# Substitutions in a nanobody designed against a beta/gamma crystallin

The target was a beta/gamma crystallin from Rhodobacterales.

Target sequence: MTPFQCTTFAAILIATPALAQNDVFYVSGAGDDYTIASNANGYVLTSRYPKARFVEAGADSRVVRGVETFYFGKDCDAFHDLFGNGTWGWANGGFGAEFDGFRLMFPRQELPEGPGLDCRW

Starting nanobody, numbered sequentially along its chain: ELQLVESGGGLVQAGGSLTVSCAASGFTLSDYIAGWSRQAPGKERELVAGISRSGRPAMADTVKGRFTISRDNAKNTLYLQMNSLKPEDTAMYYCARNKTRSGVFTIDNGYWGQGTQVTVSG

Predicted structure:
Amino acid sequence: MTPFQCTTFAAILIATPALAQNDVFYVSGAGDDYTIASNANGYVLTSRYPKARFVEAGADSRVVRGVETFYFGKDCDAFHDLFGNGTWGWANGGFGAEFDGFRLMFPRQELPEGPGLDCRW
Amino acid sequence: ELQLVESGGGLVQAGGSLTVSCAASGFTLSDYIAGWSRQAPGKERELVAGISRSGRPAMADTVKGRFTISRDNAKNTLYLQMNSLKPEDTAMYYCARNKTRSGVFTIDNGYWGQGTQVTVSG
């Protein structure tokens, strides 16, 4: 009796990767590039390159480096893990966000298609 | 009027040392986070060092162990001591203070000087 080999070929669902190689870059007032994605909760702004920031923390004051992510939410709220909570809106031919001690602006640019949020300053 | 004037840049051989200075006027430097950034041709500006209002320094990982930031409150002057210089340290070096008295300092929220050129050969 010859043993039979049973080869089961599992079908692999290959999700096409998101085509990010031709990202549209939005340029901040400081000249830094961001990509912007939308979802049902608002917009996610991600810096093209890692950024360094100095953060006071008493004896643990440090320079932190990483890709910056800003969130623009449905209630015209904004969030960043170092700057905390802020607000965002359309203003003066562009858009931006304001945090305590920091303002991120994108002059003469429009957000991509998204959930239809109408945040005015 | 608010001024930040960098000086002390120049040409240095690889492995060498250089100190750059930043004289501040029109405000008390220790009321704000202060720092140094650099920009090489064709590259984005990079924060290389900061010093807290209380005088606690920190360096970016790219320069940690080689660069030291310090502040002389009596002279209202910020310093960057650069040791073990490499050709990739070639850049225009800018000093700044934070625009506000917040506890976070970035390229985007600083008042910057006009810069001093550091060129590392070899």

All structures and binding outcomes described here were computed rather than measured.

## 1. M59→V

Binder M59, in CDR2, only grazed target V63. The substitution M59→V left predicted affinity about the same, and the starting design remained the parent sequence. Valine was equally peripheral, which probably explains the tolerance.

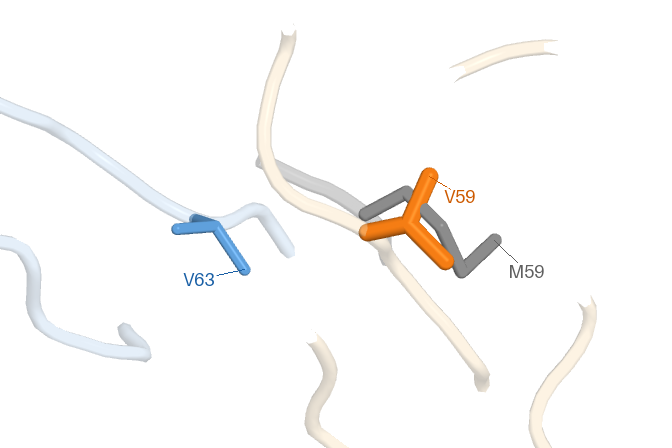
M59→V beside target V63, with the old side chain gray, the new one orange and the target blue. The close-ups each come from a single predicted structure, whose polar contacts are dashed; the description keeps to bonds found in a majority of the models.

## 2. I51→L, R56→L, A58→N

In CDR2, I51 brushed target F54, R56 lay against target A59, and A58 contacted target F54 and R62. Replacing all three was predicted to weaken binding greatly. No reliable complex emerged, so contacts could not identify the cause.

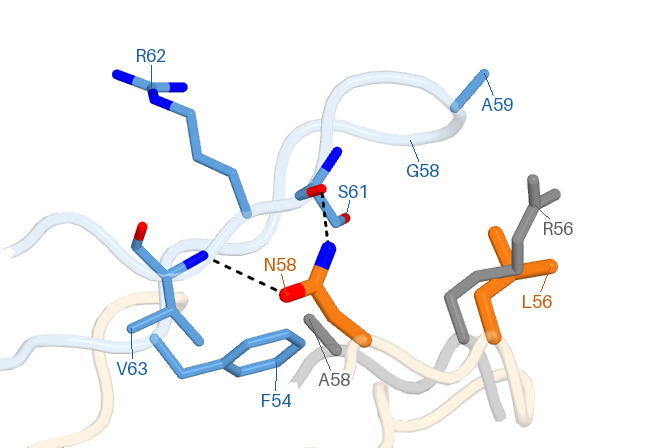
A58→N and R56→L with target F54, A59 and R62.

## 3. S52→Y, R56→T, T106→W

Binder S52 rested against target F54 and E56, binder R56 against target A59, and CDR3 residue T106 against target R53 and F83. This variant was expected to be a much weaker binder. It could not be placed with confidence; the two added aromatic side chains may have needed too much room.

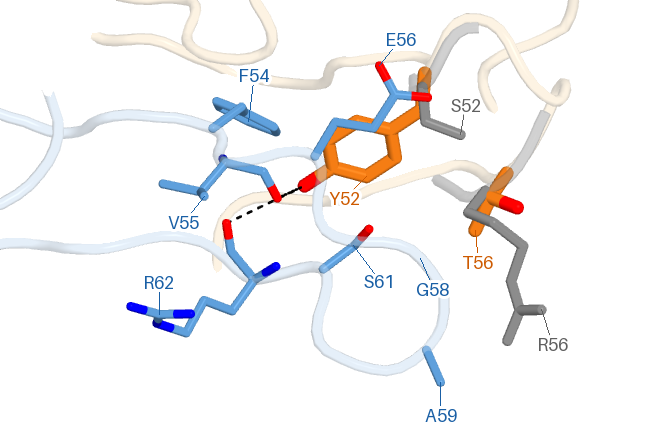
S52→Y and R56→T with target F54, E56 and A59.

## 4. M59→I

Binder M59, at the fringe of target V63, was changed to isoleucine. Predicted affinity was essentially unchanged, and the parent sequence was kept. Like valine, isoleucine hardly reached V63.

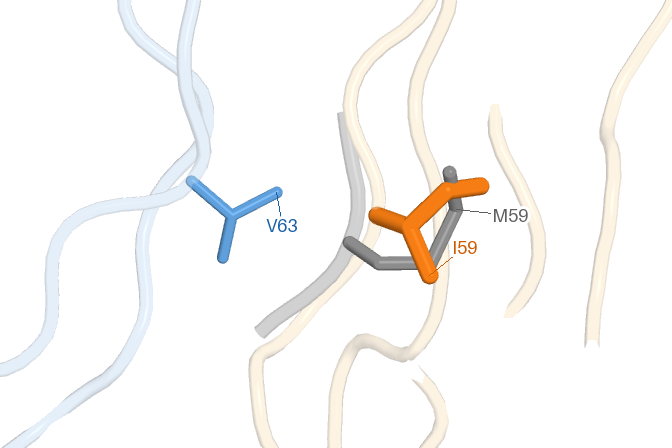
M59→I beside target V63.

## 5. I51→M

Binder I51 made only marginal contact with target F54. Methionine was predicted to bind about equally well and was not retained. Its longer, flexible side chain engaged F54 no further.

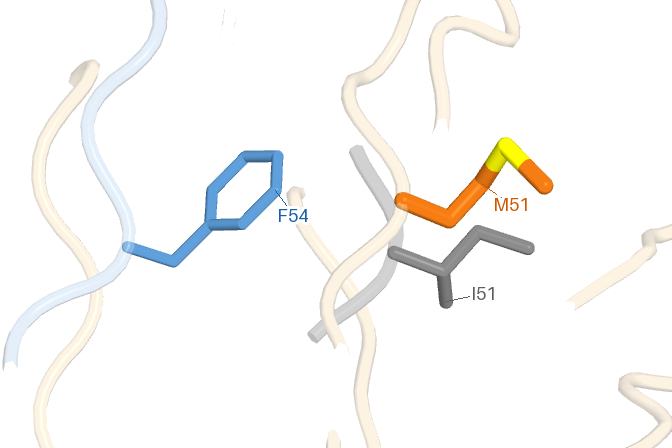
I51→M near target F54.

## 6. G50→L

CDR2 residue G50 lay just within reach of target F54 and V63. Leucine was expected to reduce affinity sharply, and no dependable pose was found. Glycine has no side chain and permits unusual backbone angles, so crowding or strain could have been responsible.

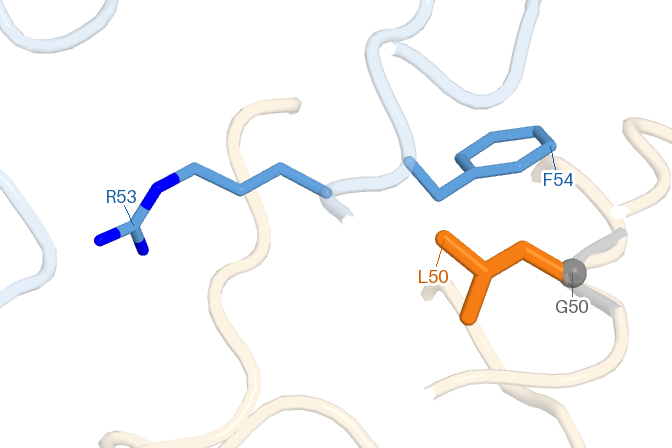
G50→L, overlaid on the parent's pose, with target R53 and F54.

## 7. I51→N, S52→R, F105→I

All three binder residues bordered target F54: I51 faintly, S52 while also touching target E56, and CDR3 residue F105 through packing and a hydrogen bond between backbones. Predicted affinity was far lower. The pose was uncertain, leaving the contribution of each substitution unknown.

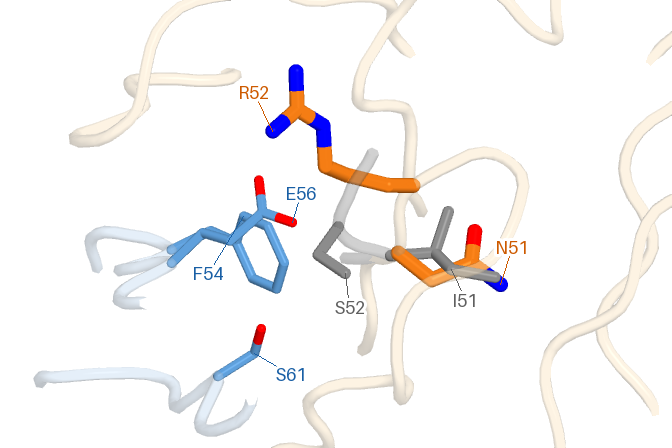
S52→R and I51→N with target F54, E56 and S61.

## 8. S52→G, A58→T, T100→H

Binder S52 and A58 both leaned on target F54, while CDR3 residue T100 met target G101. The substitutions were predicted to weaken binding, and no trustworthy structure was available to explain why.

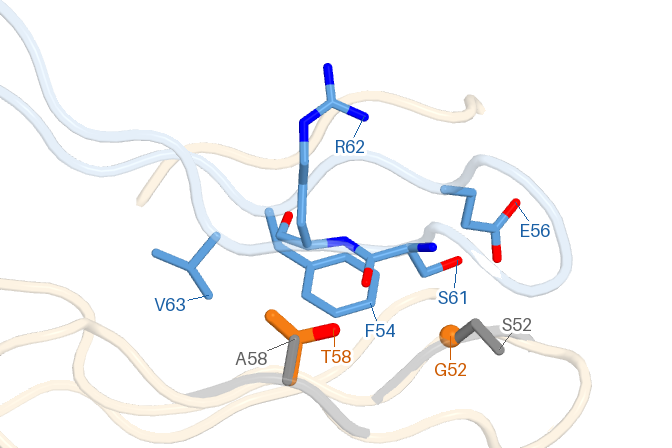
A58→T and S52→G, overlaid on the parent's pose, with target F54, E56 and R62.

## 9. G103→R

In CDR3, G103 formed a main-chain hydrogen bond with the backbone of target E56. Arginine was predicted to strengthen binding, and this variant became the parent sequence. The bond persisted, while binder E44 lost contact with target Y49. These contacts did not explain the gain, though replacing glycine may have stiffened the loop.

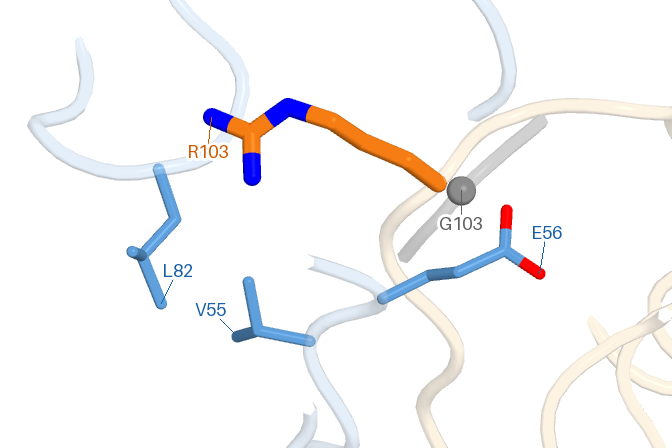
G103→R with target V55, E56 and L82.

## 10. S52→T, S102→G, F105→P

Binder S52 contacted target F54 and E56, binder S102 skimmed target D100 and G101, and binder F105 held target F54. Together the substitutions were expected to enhance affinity, and all were carried forward.

T52 and G102 kept similar contacts. Proline, which lacks an amide hydrogen, gave up the packing and backbone bond with F54, and binder R103 lost its bond to target E56. Framework residue E44 gained contact with target D32 and a hydrogen bond to the backbone of target D33, despite their like charges. This mixed exchange offered no clear reason for the improvement.

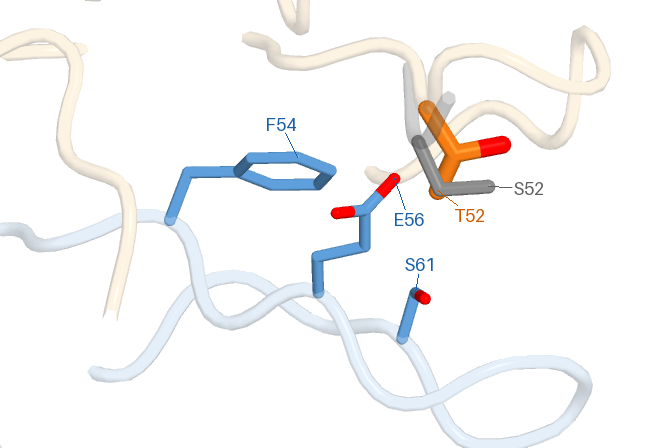
S52→T with target F54, E56 and S61.

## 11. T52→S, P105→F, T106→G

Binder T52 lay against target F54 and E56, binder P105 scarcely reached E56, and binder T106 now contacted target F83 and F102. With two reversions and a new glycine, predicted affinity was higher, and the variant became the parent sequence.

F105 regained its hold on target F54 and R103 its backbone bond to target E56, while E44 lost its recent gains. G106 only brushed target A52 and R53. Removing the threonine may have let CDR3 settle along the target strand, although that substitution was not tested alone.

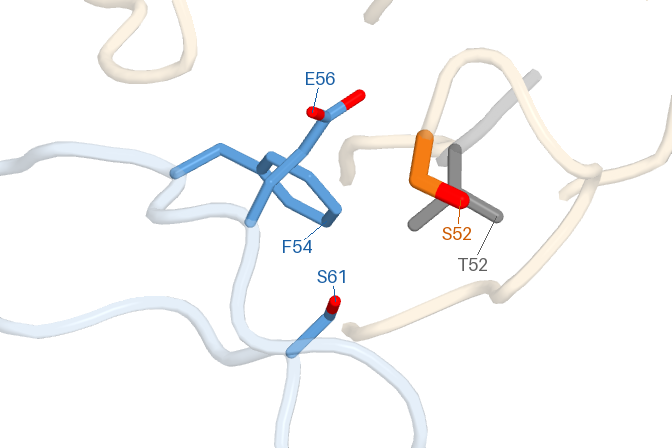
T52→S with target F54, E56 and S61.

## 12. I33→M, A58→M, F105→E

Binder I33, in CDR1, pressed against target F54, as did binder A58 and F105. The variant was expected to be a far weaker binder and had no reliable pose. Added length and a negative charge around one aromatic ring plausibly disrupted its hydrophobic surroundings.

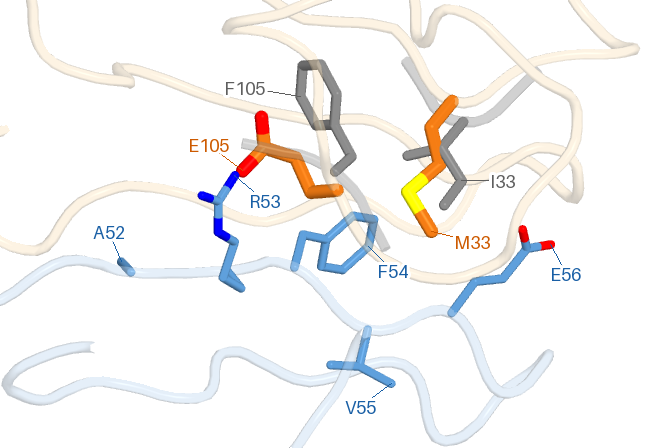
F105→E and I33→M along target residues A52 to E56.

## 13. S52→L, F105→A, N109→T

Binder S52 and F105 contacted target F54. In CDR3, N109 hydrogen-bonded to target R53 and the backbone of target G101, and touched target F102. The substitutions were predicted to weaken binding severely.

Neither L52 nor A105 packed against F54, although alanine kept the backbone bond. T109 met target F83 and F102 but made neither hydrogen bond, and binder R53 lost its backbone hydrogen bond to target E56. Several losses probably contributed.

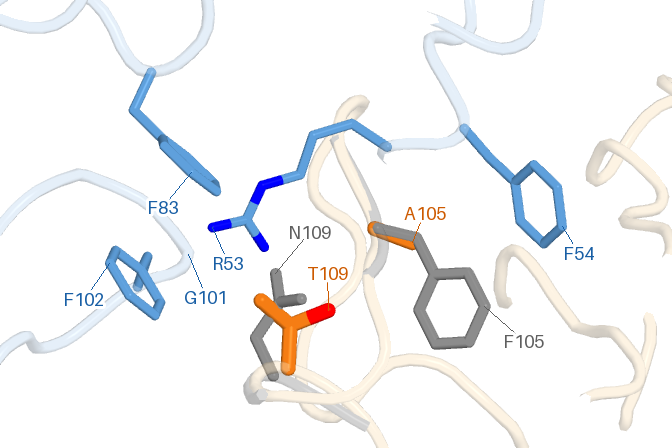
N109→T and F105→A with target R53, F54, G101 and F102.

## 14. R103→Y, V104→I, N109→E

Binder R103 bonded to the backbones of target E56 and L82, binder V104 nestled among target R53, L82 and F83, and binder N109 bonded to target R53 and G101. Predicted affinity was much lower.

I104 preserved valine's contacts, and Y103 kept the E56 bond but not the L82 bond. E109 lost both of asparagine's hydrogen bonds. It was a plausible culprit, because a carboxylate cannot donate to a backbone carbonyl, but its effect was not isolated.

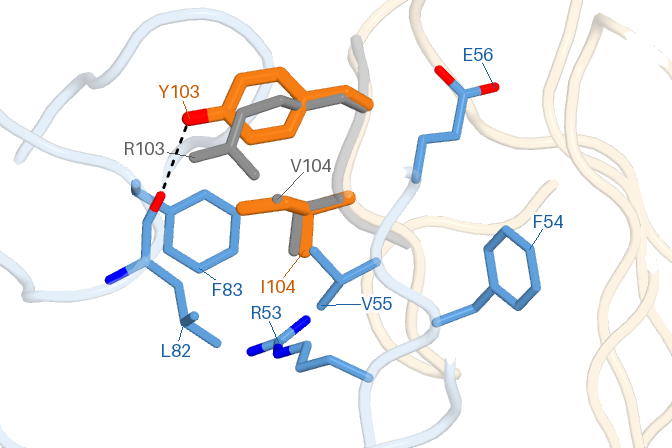
V104→I and R103→Y with target R53, E56, L82 and F83.

## 15. R56→A, P57→L, R103→P

Binder R56 contacted target A59, binder P57 grazed target F54, and binder R103 bonded to target E56 and L82. Expected affinity hardly changed, and the parent sequence stayed.

A56 and L57 made only glancing contacts. P103 lost the L82 bond but packed against E56 and kept that backbone bond. Unless the changes offset one another, neither arginine side chain seemed essential.

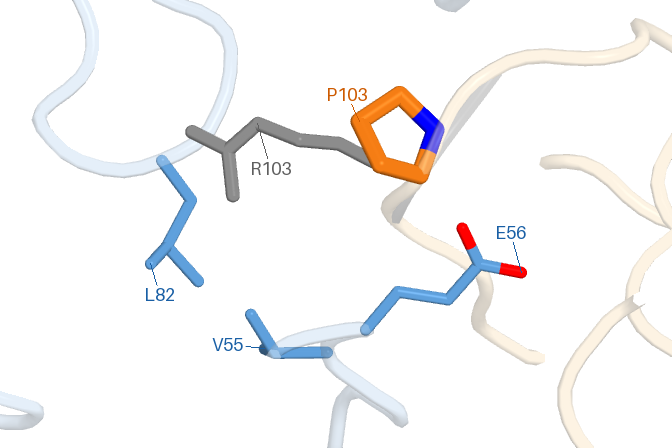
R103→P with target V55, E56 and L82.

## 16. I33→Y, R56→Q, D108→E

Binder I33 touched target F54 and E56, binder R56 touched target A59, and CDR3 residue D108 formed salt bridges with target K51 and R53. The combination was expected to reduce affinity greatly.

E108 retained both bridges, Q56 moved to target G58, and Y33 additionally reached target V55. However, binder S52 lost contact with F54, and binder R53 lost its packing and backbone hydrogen bond with E56. The tyrosine may have pushed CDR2 aside.

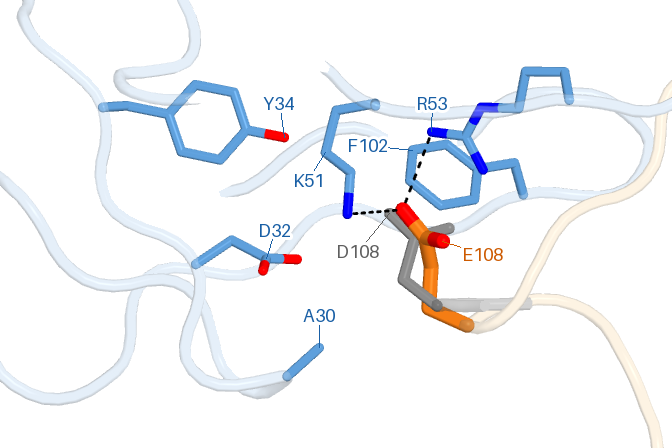
D108→E with target D32, K51, R53 and F102.

## 17. G50→L, S52→H, N109→S

Binder G50 and S52 sat beside target F54, and binder N109 bonded to target R53 and G101. This variant was predicted to be a much weaker binder.

L50 and H52 both contacted F54, and H52 bonded to target S61, but CDR2 lost its packing against target A59 and R62. S109 made neither of asparagine's hydrogen bonds. Since G50→L alone had been very damaging, it may have been enough here too.

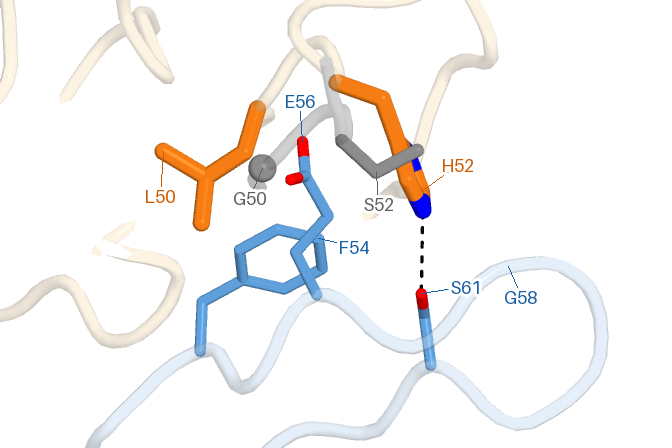
S52→H and G50→L with target F54, E56 and S61.

## 18. I33→V, S52→F, R103→F

Binder I33 and S52 both lay against target F54 and E56, while binder R103 bonded to target E56 and L82. Predicted affinity was lower.

The shorter V33 nearly lost contact, and F103 kept the E56 bond but not the L82 bond. F52 spread onto target V55 and S61, while binder A58 parted from target R62. The added aromatic contacts apparently did not repay these losses.

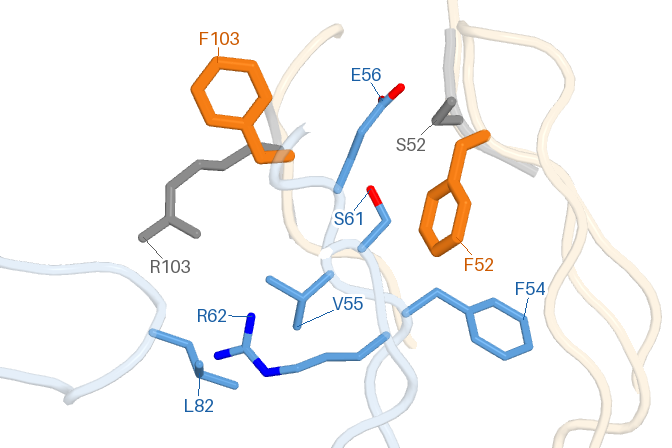
S52→F and R103→F with target F54, E56, S61 and L82.

## What the predictions favored

Variant 11 was the best design, with far higher predicted affinity than the start. Its net substitutions, all in CDR3, were S102→G, G103→R and T106→G.

Final sequence: ELQLVESGGGLVQAGGSLTVSCAASGFTLSDYIAGWSRQAPGKERELVAGISRSGRPAMADTVKGRFTISRDNAKNTLYLQMNSLKPEDTAMYYCARNKTRGRVFGIDNGYWGQGTQVTVSG

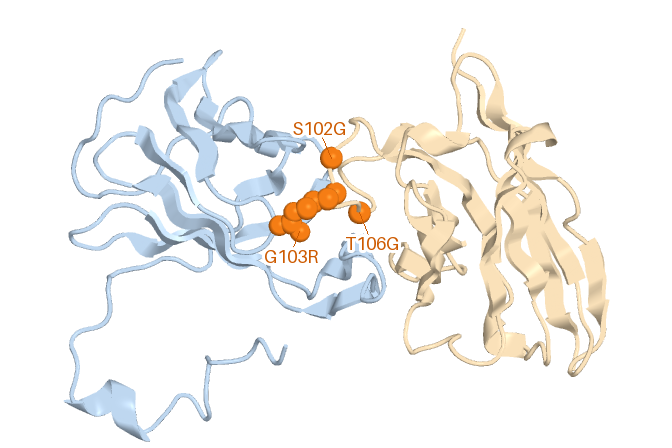
The final complex, with the target pale blue, the binder pale orange and side chains that differ from the start as orange spheres.

The predictions favored a close fit around target F54 and E56. Binder R103 and F105 paired with that stretch of backbone, binder I33, S52, A58 and F105 surrounded the aromatic ring, and binder R53 formed a salt bridge with E56. Position 33 appeared to suit a medium hydrophobic residue, and positions 50, 52 and 58 small ones: glycine, serine or threonine, and alanine, respectively. Phenylalanine fitted position 105, although one improved variant carried proline.

Nearby, the favored binder placed hydrophobic V104 against target L82 and F83, acidic D108 against target K51 and R53, and the amide of N109 within bonding reach of target R53 and G101. Binder positions 51, 56, 57 and 59 tolerated some substitutions without benefit.

The predictions argued most directly against leucine at binder position 50. Bulky residues at 52, larger residues at 58 and replacements of I33 or N109 also consistently accompanied lower predicted affinity, although these were seen only alongside other substitutions.